The target is a DUF1871 family protein with this sequence: MTILEDVNEILFTKWDPIGVRGVAPADEYMSIAVEIIELCGDEADPSQIAKFLAEKRTQDMMIEMDKSTDARAAKEIAAVINARKVQ

Its binding site spans helices and the loops beside them, offering hydrophobic side chains, accessible backbone groups and some acidic residues. The binder is a nanobody (VHH) of 120 residues, numbered sequentially along the chain rather than by an antibody scheme. All structures and binding outcomes here are predictions, with no affinity measurements behind them.

The starting nanobody is: EVQLAESGGGLVEPGGSLRLSCAASGRTSSILEMGWGRQAPGKQRELVATINLNGTINYVDSVKGRFTISRDNAKNTVYLQMNSLKPEDTAVYYCNALSRRRYGGYGRSWGQGTQVTVSS

Computed backbone of the complex, before any changes:
């Protein structure tokens, strides 16, 4: 799987603020995955990713803040990105 | 884009009922959630009730047990059944839809609003 597919999988299965899992295509959040990879520089920062996810949730989607969900997803995304860059 | 048309507002006595309707048109296949918000004079708009694609429903606490949201997927229409109405429910009620934007991203569209007035 590509790094984009790995990030989208986390967004779809662990983040999913709209609640579309099971009813939308599995690649629903692929465009957000692209934005996250473009956001990250030499190494992925979980705090930066969490802030980005919170902005997508509250500003773009106008869905109630959920800091714990955004933070958990951001840590997993950062880990995947950083693991692939080491290899 | 998505266009929203509300109807069903009016004047009712306390304890009365109203049923609001909202029909969506345009890019309705992009809709991921529909709902209702309201704004009383001099107050901020608040979400009242939402229903998403998987059928999950949320209400603000002040209306739980009195208001019921439902959706007719074949007609892209949501309804808000408002029972046991109180003067505090007086507001302009706005239909809204969260959808995928045509050029990427997500956003919420709002209707023009329908007035609900609860007064003796």
């Amino acid at each position: 799987m590509t790094i984009l597919e790995d990030v989208n999988e986390i967004l779809f299965t662990k983040w999913d603020p709209i609640g579309v899992r099971g009813v939308a295509p599995a690649d629903e959040y692929m465009s957000i995955a692209v934005e996250i990879i473009e956001l990250c520089g030499d190494e992925a920062d979980p705090s930066q990713i969490a802030k980005f996810l919170a902005e997508k949730r509250t500003q773009d989607m106008m869905i109630e803040m959920d800091k714990s969900t955004d933070a958990r997803a951001a840590k997993e995304i950062a880990a995947v990105i950083n693991a692939r860059k080491v290899q | 884009e998505v266009q929203l048309a509300e109807s069903g507002g009016g004047l009712v006595e306390p304890g009365g009922s109203l049923r609001l309707s909202c029909a969506a048109s345009g890019r309705t296949s992009s809709i991921l959630e529909m709902g209702w918000g309201r704004q009383a004079p001099g107050k901020q708009r608040e979400l009242v009730a939402t229903i998403n694609l998987n059928g999950t429903i949320n209400y603000v606490d002040s209306v739980k047990g009195r208001f019921t949201i439902s959706r007719d997927n074949a007609k892209n229409t949501v309804y808000l059944q408002m029972n046991s109405l109180k003067p505090e429910d007086t507001a302009v009620y706005y239909c809204n839809a969260l959808s995928r934007r045509r050029y990427g991203g997500y956003g919420r569209s709002w209707g023009q609003g329908t007035q609900v007035t609860v007064s003796s």

On the target, Glu28, Tyr29, Ser31, Ile32, Asp60 and Met61 form the helical part of the site. Loops supply Ile18, Gly19, Val20, Val23, Ala24, Asp27, Met62 and Ile63.

In the starting binder, Leu32 of CDR1 rests against target Ile18. In CDR2, Asn52 and Asn54 hydrogen-bond to the backbone of target Ile18 and Gly19, respectively, and Leu53 meets target Val23. In CDR3, Leu98 lies against target Ile18 and Met61, and Arg100 forms a salt bridge with target Glu28. Binder Tyr106 sits among target Ile18, Glu28, Tyr29 and Met61, hydrogen-bonding to the glutamate's side chain and backbone. Binder Arg108 hydrogen-bonds to the backbone of target Met61 and joins framework Trp110 in covering target Met62.

Step 1 makes the CDR3 mutation R101K, and predicted binding is improved. Neither arginine nor lysine holds a lasting contact with the target here, and the charge is unchanged. Binder Asn52 gains a hydrogen bond to the backbone of target Gly19, so the benefit may be indirect. R101K is carried forward.

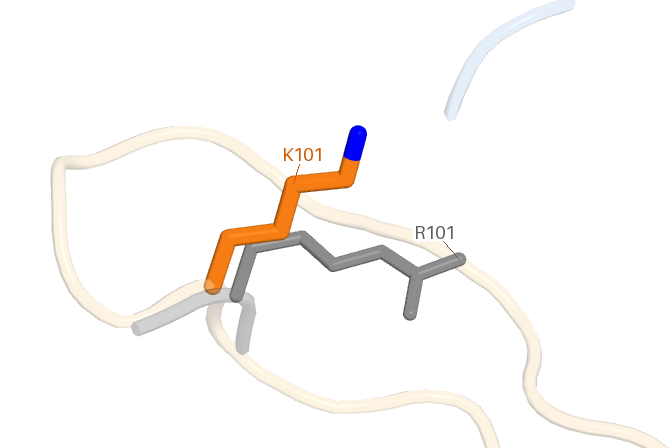
R101K, with the old side chain gray and the new one orange; target residues, blue in close-ups, are too distant to be drawn here. Only one of the repeated predictions is pictured each time, with dashes for its possible hydrogen bonds; a bond that most other predictions lack is treated as absent in the text.

Step 2, G105R in CDR3, is inferior by the score to the best design so far. The glycine has no stable partner, and the arginine only grazes target Asp60. Meanwhile, binder Asn52 loses its bond to target Gly19, and binder Tyr106 loses the packing it has in the best design against target Tyr29 and Ile32. A long side chain may shift the loop for little return. Gly105 stays.

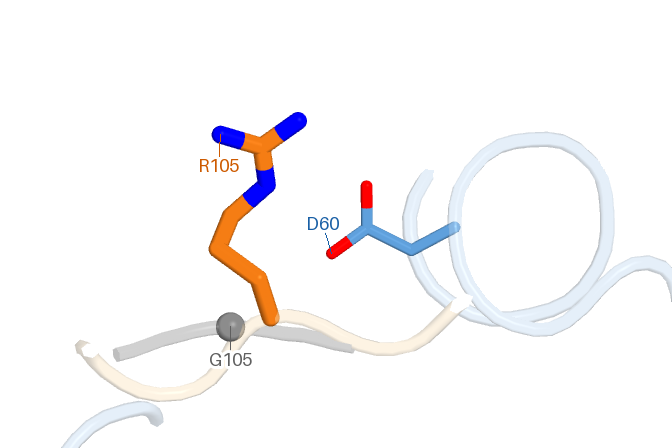
G105R beside target Asp60.

Step 3 combines CDR2 and CDR3 mutations in N58D/G105R, which reduces predicted binding. Neither original residue engages the target steadily, and the variant cannot be placed on it reliably, so direct contacts do not explain the result. G105R is already unfavorable alone, while the effect of N58D remains unclear. Neither is kept.

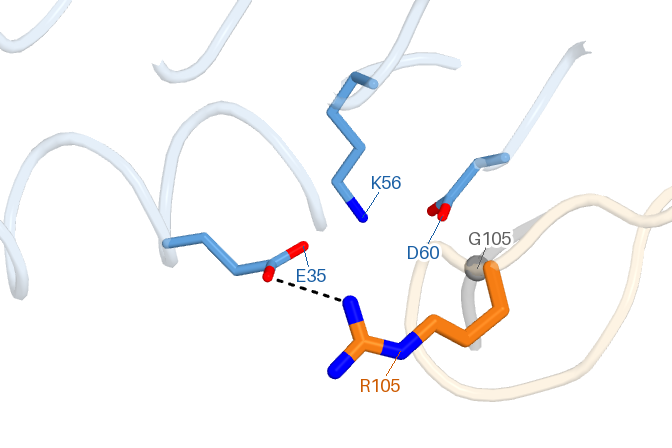
G105R with target Glu35, Lys56 and Asp60.

With R108S in CDR3, step 4, predicted binding is greatly reduced. The arginine bonds to the backbone of target Met61 and lies along Met62, whereas the serine variant has no dependable binding orientation. Serine is probably too short to supply both the polar tip and the long packing surface of arginine. Arg108 is retained.

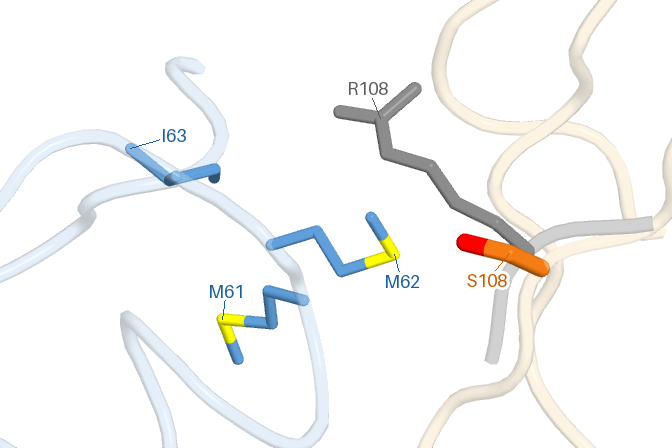
R108S, overlaid on the earlier design's pose, with target Met61, Met62 and Ile63.

Step 5 replaces two CDR3 glycines, G104V/G107A, and is far inferior by the score. Binder Gly104 has no persistent contact and Gly107 only brushes target Asp60, yet the variant's placement becomes uncertain. Glycine permits tight spacing and backbone angles that other residues resist, which may matter at one of these positions. The step does not separate them, and the pair is discarded.

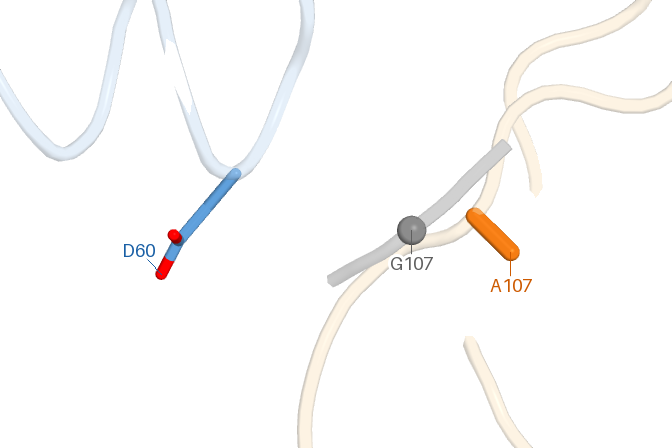
G107A next to target Asp60.

In step 6, N52M/G104Y, predicted binding is sharply reduced. Binder Asn52 ties CDR2 to the backbone of target Ile18 and Gly19, a role methionine is poorly equipped to fill. Tyrosine also adds bulk at a CDR3 position with no regular target contact. No reliable complex emerges, and either mutation could be responsible. Both are dropped.

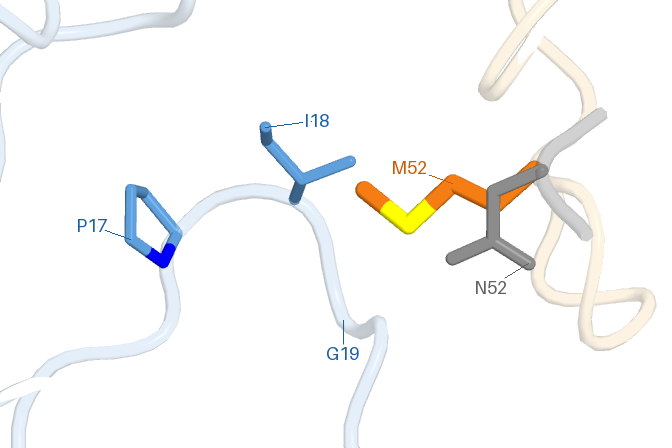
N52M with target Pro17, Ile18 and Gly19.

The single CDR3 mutation of step 7, R100A, is far inferior by the score. Alanine cannot form the arginine's salt bridge with target Glu28, and the variant has no well-defined position on the target. This suggests that a long, positive side chain facing the glutamate helps anchor the loop. Arg100 stays.

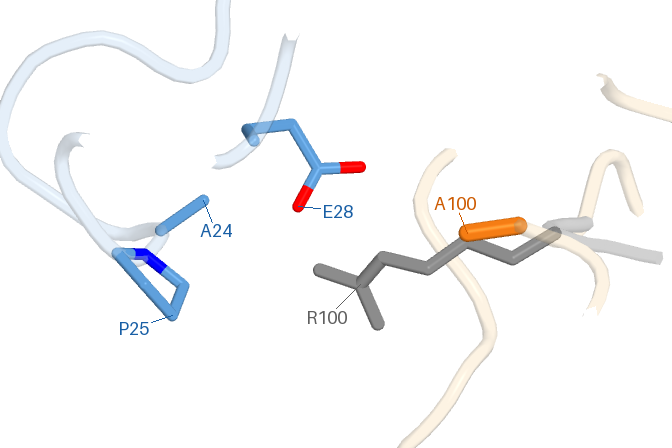
R100A with target Ala24, Pro25 and Glu28.

Step 8 introduces Y106F/R108T in CDR3, and predicted binding is much reduced. Phenylalanine keeps a ring for the surface around target Ile18, Tyr29, Ile32 and Met61, but lacks the hydroxyl available for bonding to Glu28. Threonine lacks the arginine's reach toward target Met61 and Met62. The new contacts cannot be assigned with confidence. Given step 4, losing the arginine might be enough to explain this, so the hydroxyl's importance is unresolved. The pair is set aside.

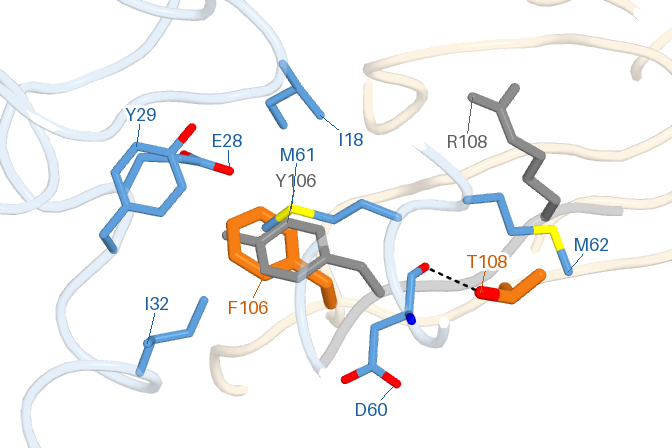
Y106F/R108T with target Ile18, Glu28, Tyr29, Ile32, Asp60, Met61 and Met62.

L98G in CDR3, step 9, greatly reduces predicted binding. The leucine spans target Ile18 and Met61, linking two hydrophobic parts of the site. With glycine there is no trustworthy bound arrangement. Removing the side chain probably leaves a gap and may also loosen the base of CDR3. Leu98 is retained.

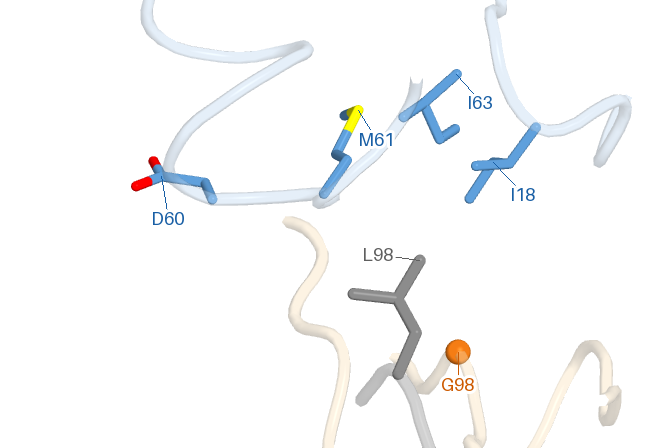
L98G with target Ile18, Asp60, Met61 and Ile63.

Step 10, L98V/Y106F, is far inferior by the score to the best design so far. Both CDR3 mutations are chemically conservative, but the model no longer settles on a clear interface. Valine may fall short of target Ile18 and Met61, and the phenylalanine side chain cannot hydrogen-bond to target Glu28 as tyrosine can. Their separate costs are unknown, and neither is adopted.

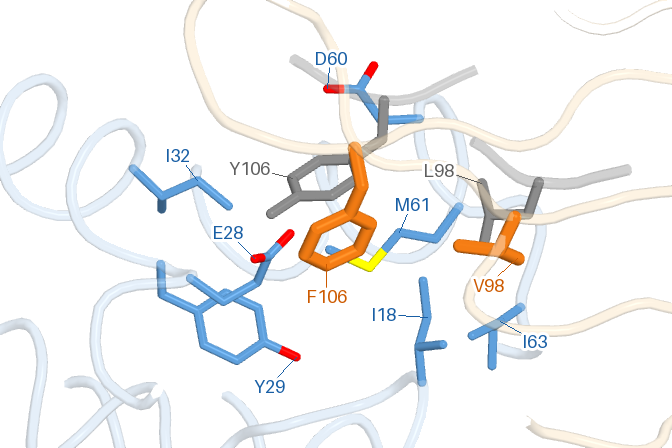
L98V/Y106F with target Ile18, Glu28, Tyr29, Ile32, Asp60, Met61 and Ile63.

Step 11, N54A/G104V, is superior by the score. In CDR2, alanine gives up the asparagine's hydrogen bond to the backbone of target Gly19 but preserves its contact with Val23. In CDR3, valine lightly touches target Glu35, where glycine had no steady partner. These small differences do not readily explain the gain, and neither mutation can be credited alone. Valine is tolerated at 104 here, which casts suspicion on G107A, or the combination, in step 5. Both mutations join R101K in the best design so far.

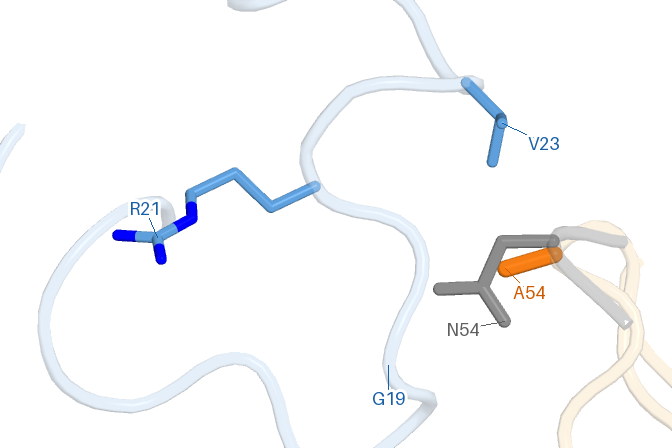
N54A with target Gly19, Arg21 and Val23.

For Y106G/R108S, step 12, predicted binding is strongly reduced. Glycine removes the CDR3 ring that contacts target Ile18, Glu28, Tyr29, Ile32 and Met61, while serine repeats the shortening beside target Met61 and Met62 that is costly in step 4. The variant cannot be positioned reliably, plausibly because so much contact surface is gone. The best design so far stands.

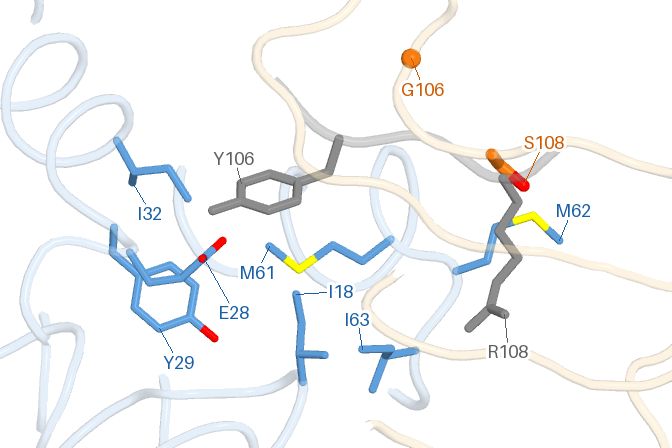
Y106G/R108S, overlaid on the earlier design's pose, with target Ile18, Glu28, Tyr29, Ile32, Met61, Met62 and Ile63.

Step 13 alters CDR1 and CDR2 with L32Q/L53G and proves far inferior by the score. At this stage binder Leu32 lies against target Ile18 and Glu28, and binder Leu53 against target Val20. One side chain becomes polar and the other disappears, leaving the binding mode uncertain. Loss of hydrophobic cover over the target loop is a likely cause, though it cannot be assigned to one position. Both leucines stay.

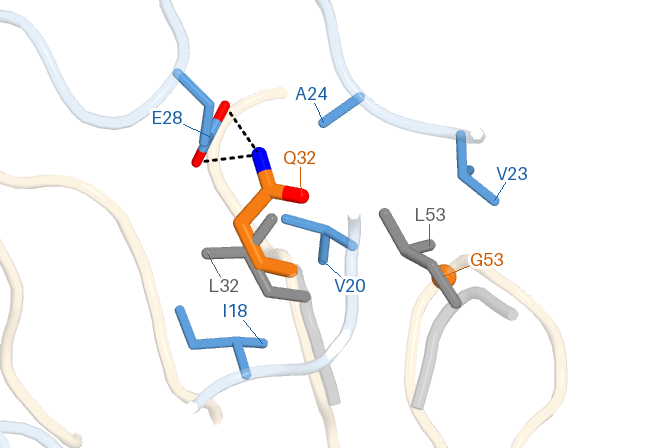
L32Q/L53G with target Ile18, Val20, Val23, Ala24 and Glu28.

Step 14 introduces Y103G/Y106H in CDR3, and predicted binding is greatly improved. Position 103 has no lasting target contact before or after. His106 still hydrogen-bonds to target Glu28 and rests on Tyr29 and Met61, but gives up the tyrosine's packing against Ile18, Glu28 and Ile32 and its bond to the Glu28 backbone. Binder Arg100 now bonds to that backbone. Framework Leu47 gains contact with target Met62 and binder Leu53 with target Ala24, while binder Ala54 leaves target Val23.

The smaller polar ring, a more flexible loop at 103, or both may let the nanobody seat better across the site. The two effects are not isolated, and both mutations are carried forward.

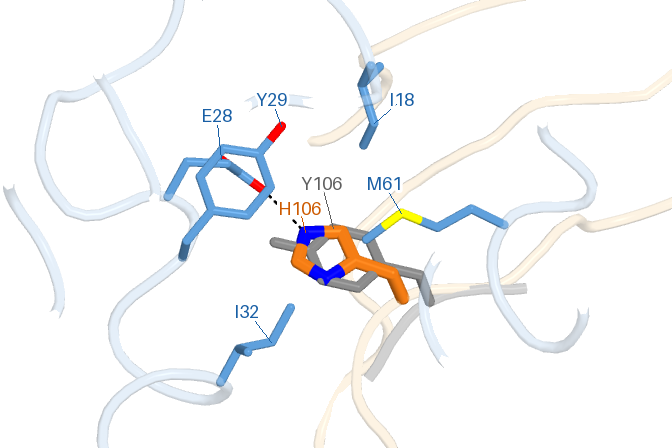
Y106H with target Ile18, Glu28, Tyr29, Ile32 and Met61.

Step 15, L53R/H106Y, is far inferior by the score. Arginine puts a charge in CDR2 where leucine meets the nonpolar target residues Val23 and Ala24. Tyrosine restores a larger ring where histidine engages target Glu28, Tyr29 and Met61. No convincing complex is predicted. Earlier designs accommodate tyrosine, so the arginine is a reasonable suspect, but the reversal may contribute too. Neither is kept.

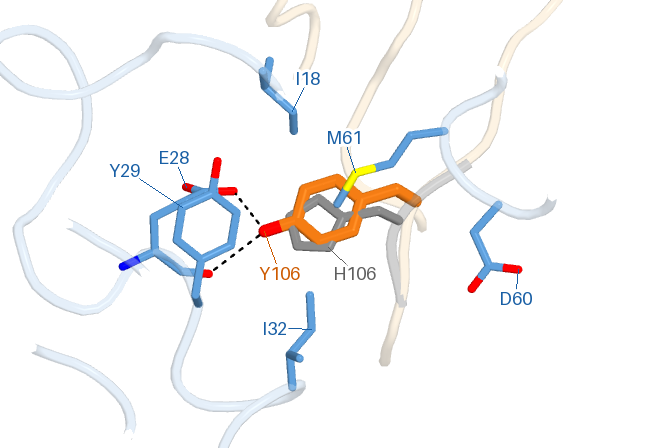
H106Y with target Ile18, Glu28, Tyr29, Ile32, Asp60 and Met61.

In step 16, N52T/R100H greatly reduces predicted binding. Threonine in CDR2 only skims target Ile18 and Gly19, without the asparagine's backbone hydrogen bonds. Histidine in CDR3 keeps the bond to the backbone of target Glu28 and hydrogen-bonds to the Glu28 and Ser31 side chains, but the salt bridge is gone. Binder Ala54 regains contact with target Val23. The new contacts apparently cannot make up for the lost backbone bonds, the lost charge pair, or both. Asn52 and Arg100 stay.

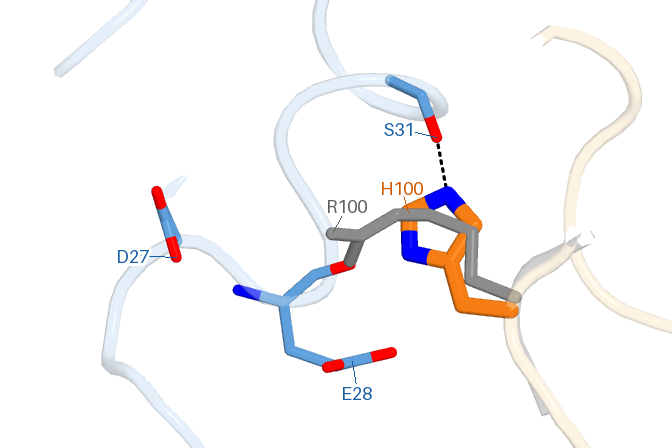
R100H with target Asp27, Glu28 and Ser31.

Step 17 places L32Y in CDR1, and the result is far inferior by the score. Leucine fits among target Ile18, Val20 and Glu28, whereas the tyrosine variant has no reliable placement. The larger, rigid ring with its polar tip probably suits this space poorly. Leu32 is retained.

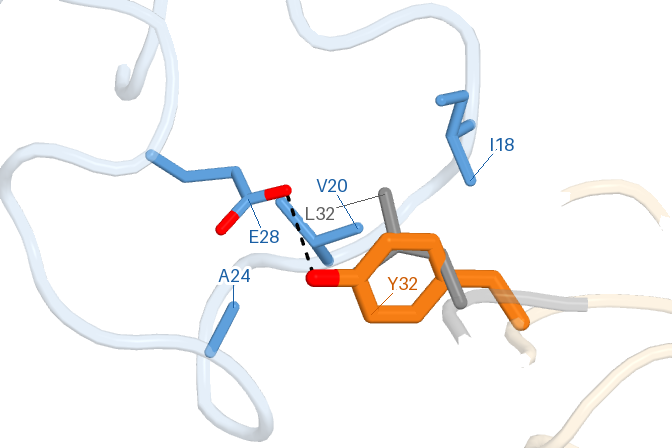
L32Y with target Ile18, Val20, Ala24 and Glu28.

The best design overall comes from step 14 and carries N54A/R101K/Y103G/G104V/Y106H. It is far superior to the start by the score, and its interface is predicted with confidence. Its sequence is: EVQLAESGGGLVEPGGSLRLSCAASGRTSSILEMGWGRQAPGKQRELVATINLAGTINYVDSVKGRFTISRDNAKNTVYLQMNSLKPEDTAVYYCNALSRKRGVGHGRSWGQGTQVTVSS

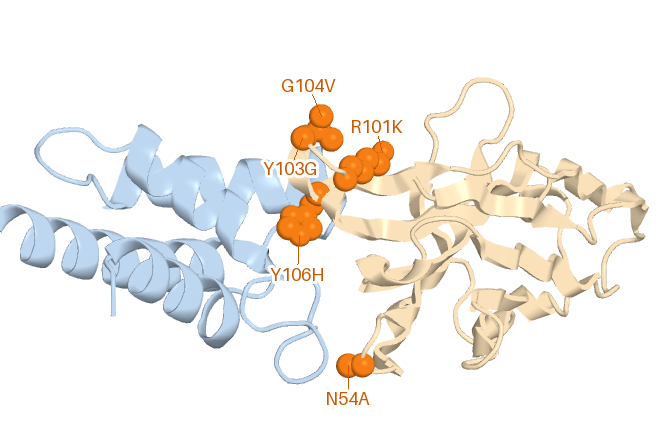
The whole final complex, with the target pale blue, the binder pale orange and the side chains that differ from the start as orange spheres.

Against this target, the predictions favor leucine-sized hydrophobic side chains at three binder positions: Leu32 against target Ile18 and Val20, Leu53 against target Val23 and Ala24, and Leu98 across target Ile18 and Met61. Single mutations support this at 32 and 98, while the evidence at 53 comes only from pairs. Framework Leu47 and Trp110 cover target Met62, though neither is tested by mutation.

The favored polar anchors are binder Arg100, whose charge pairs with target Glu28, and binder Arg108, long enough to reach the backbone of target Met61 while lying along Met62. Paired mutations also point to keeping the amide of binder Asn52 against the backbone of target Ile18 and Gly19. At binder position 106, the predictions favor a ring that can hydrogen-bond to target Glu28, with histidine, accompanied by Gly103, doing best.

They disfavor cutting back the side chains at binder positions 98, 100 and 108, enlarging 32 to tyrosine and putting arginine at 105. Less certainly, they disfavor a charge at 53, phenylalanine at 106 and alanine at 107. Every improving step includes a mutation at 101, 103 or 104, so these CDR3 positions with little direct contact look like useful places to vary while the anchors are preserved.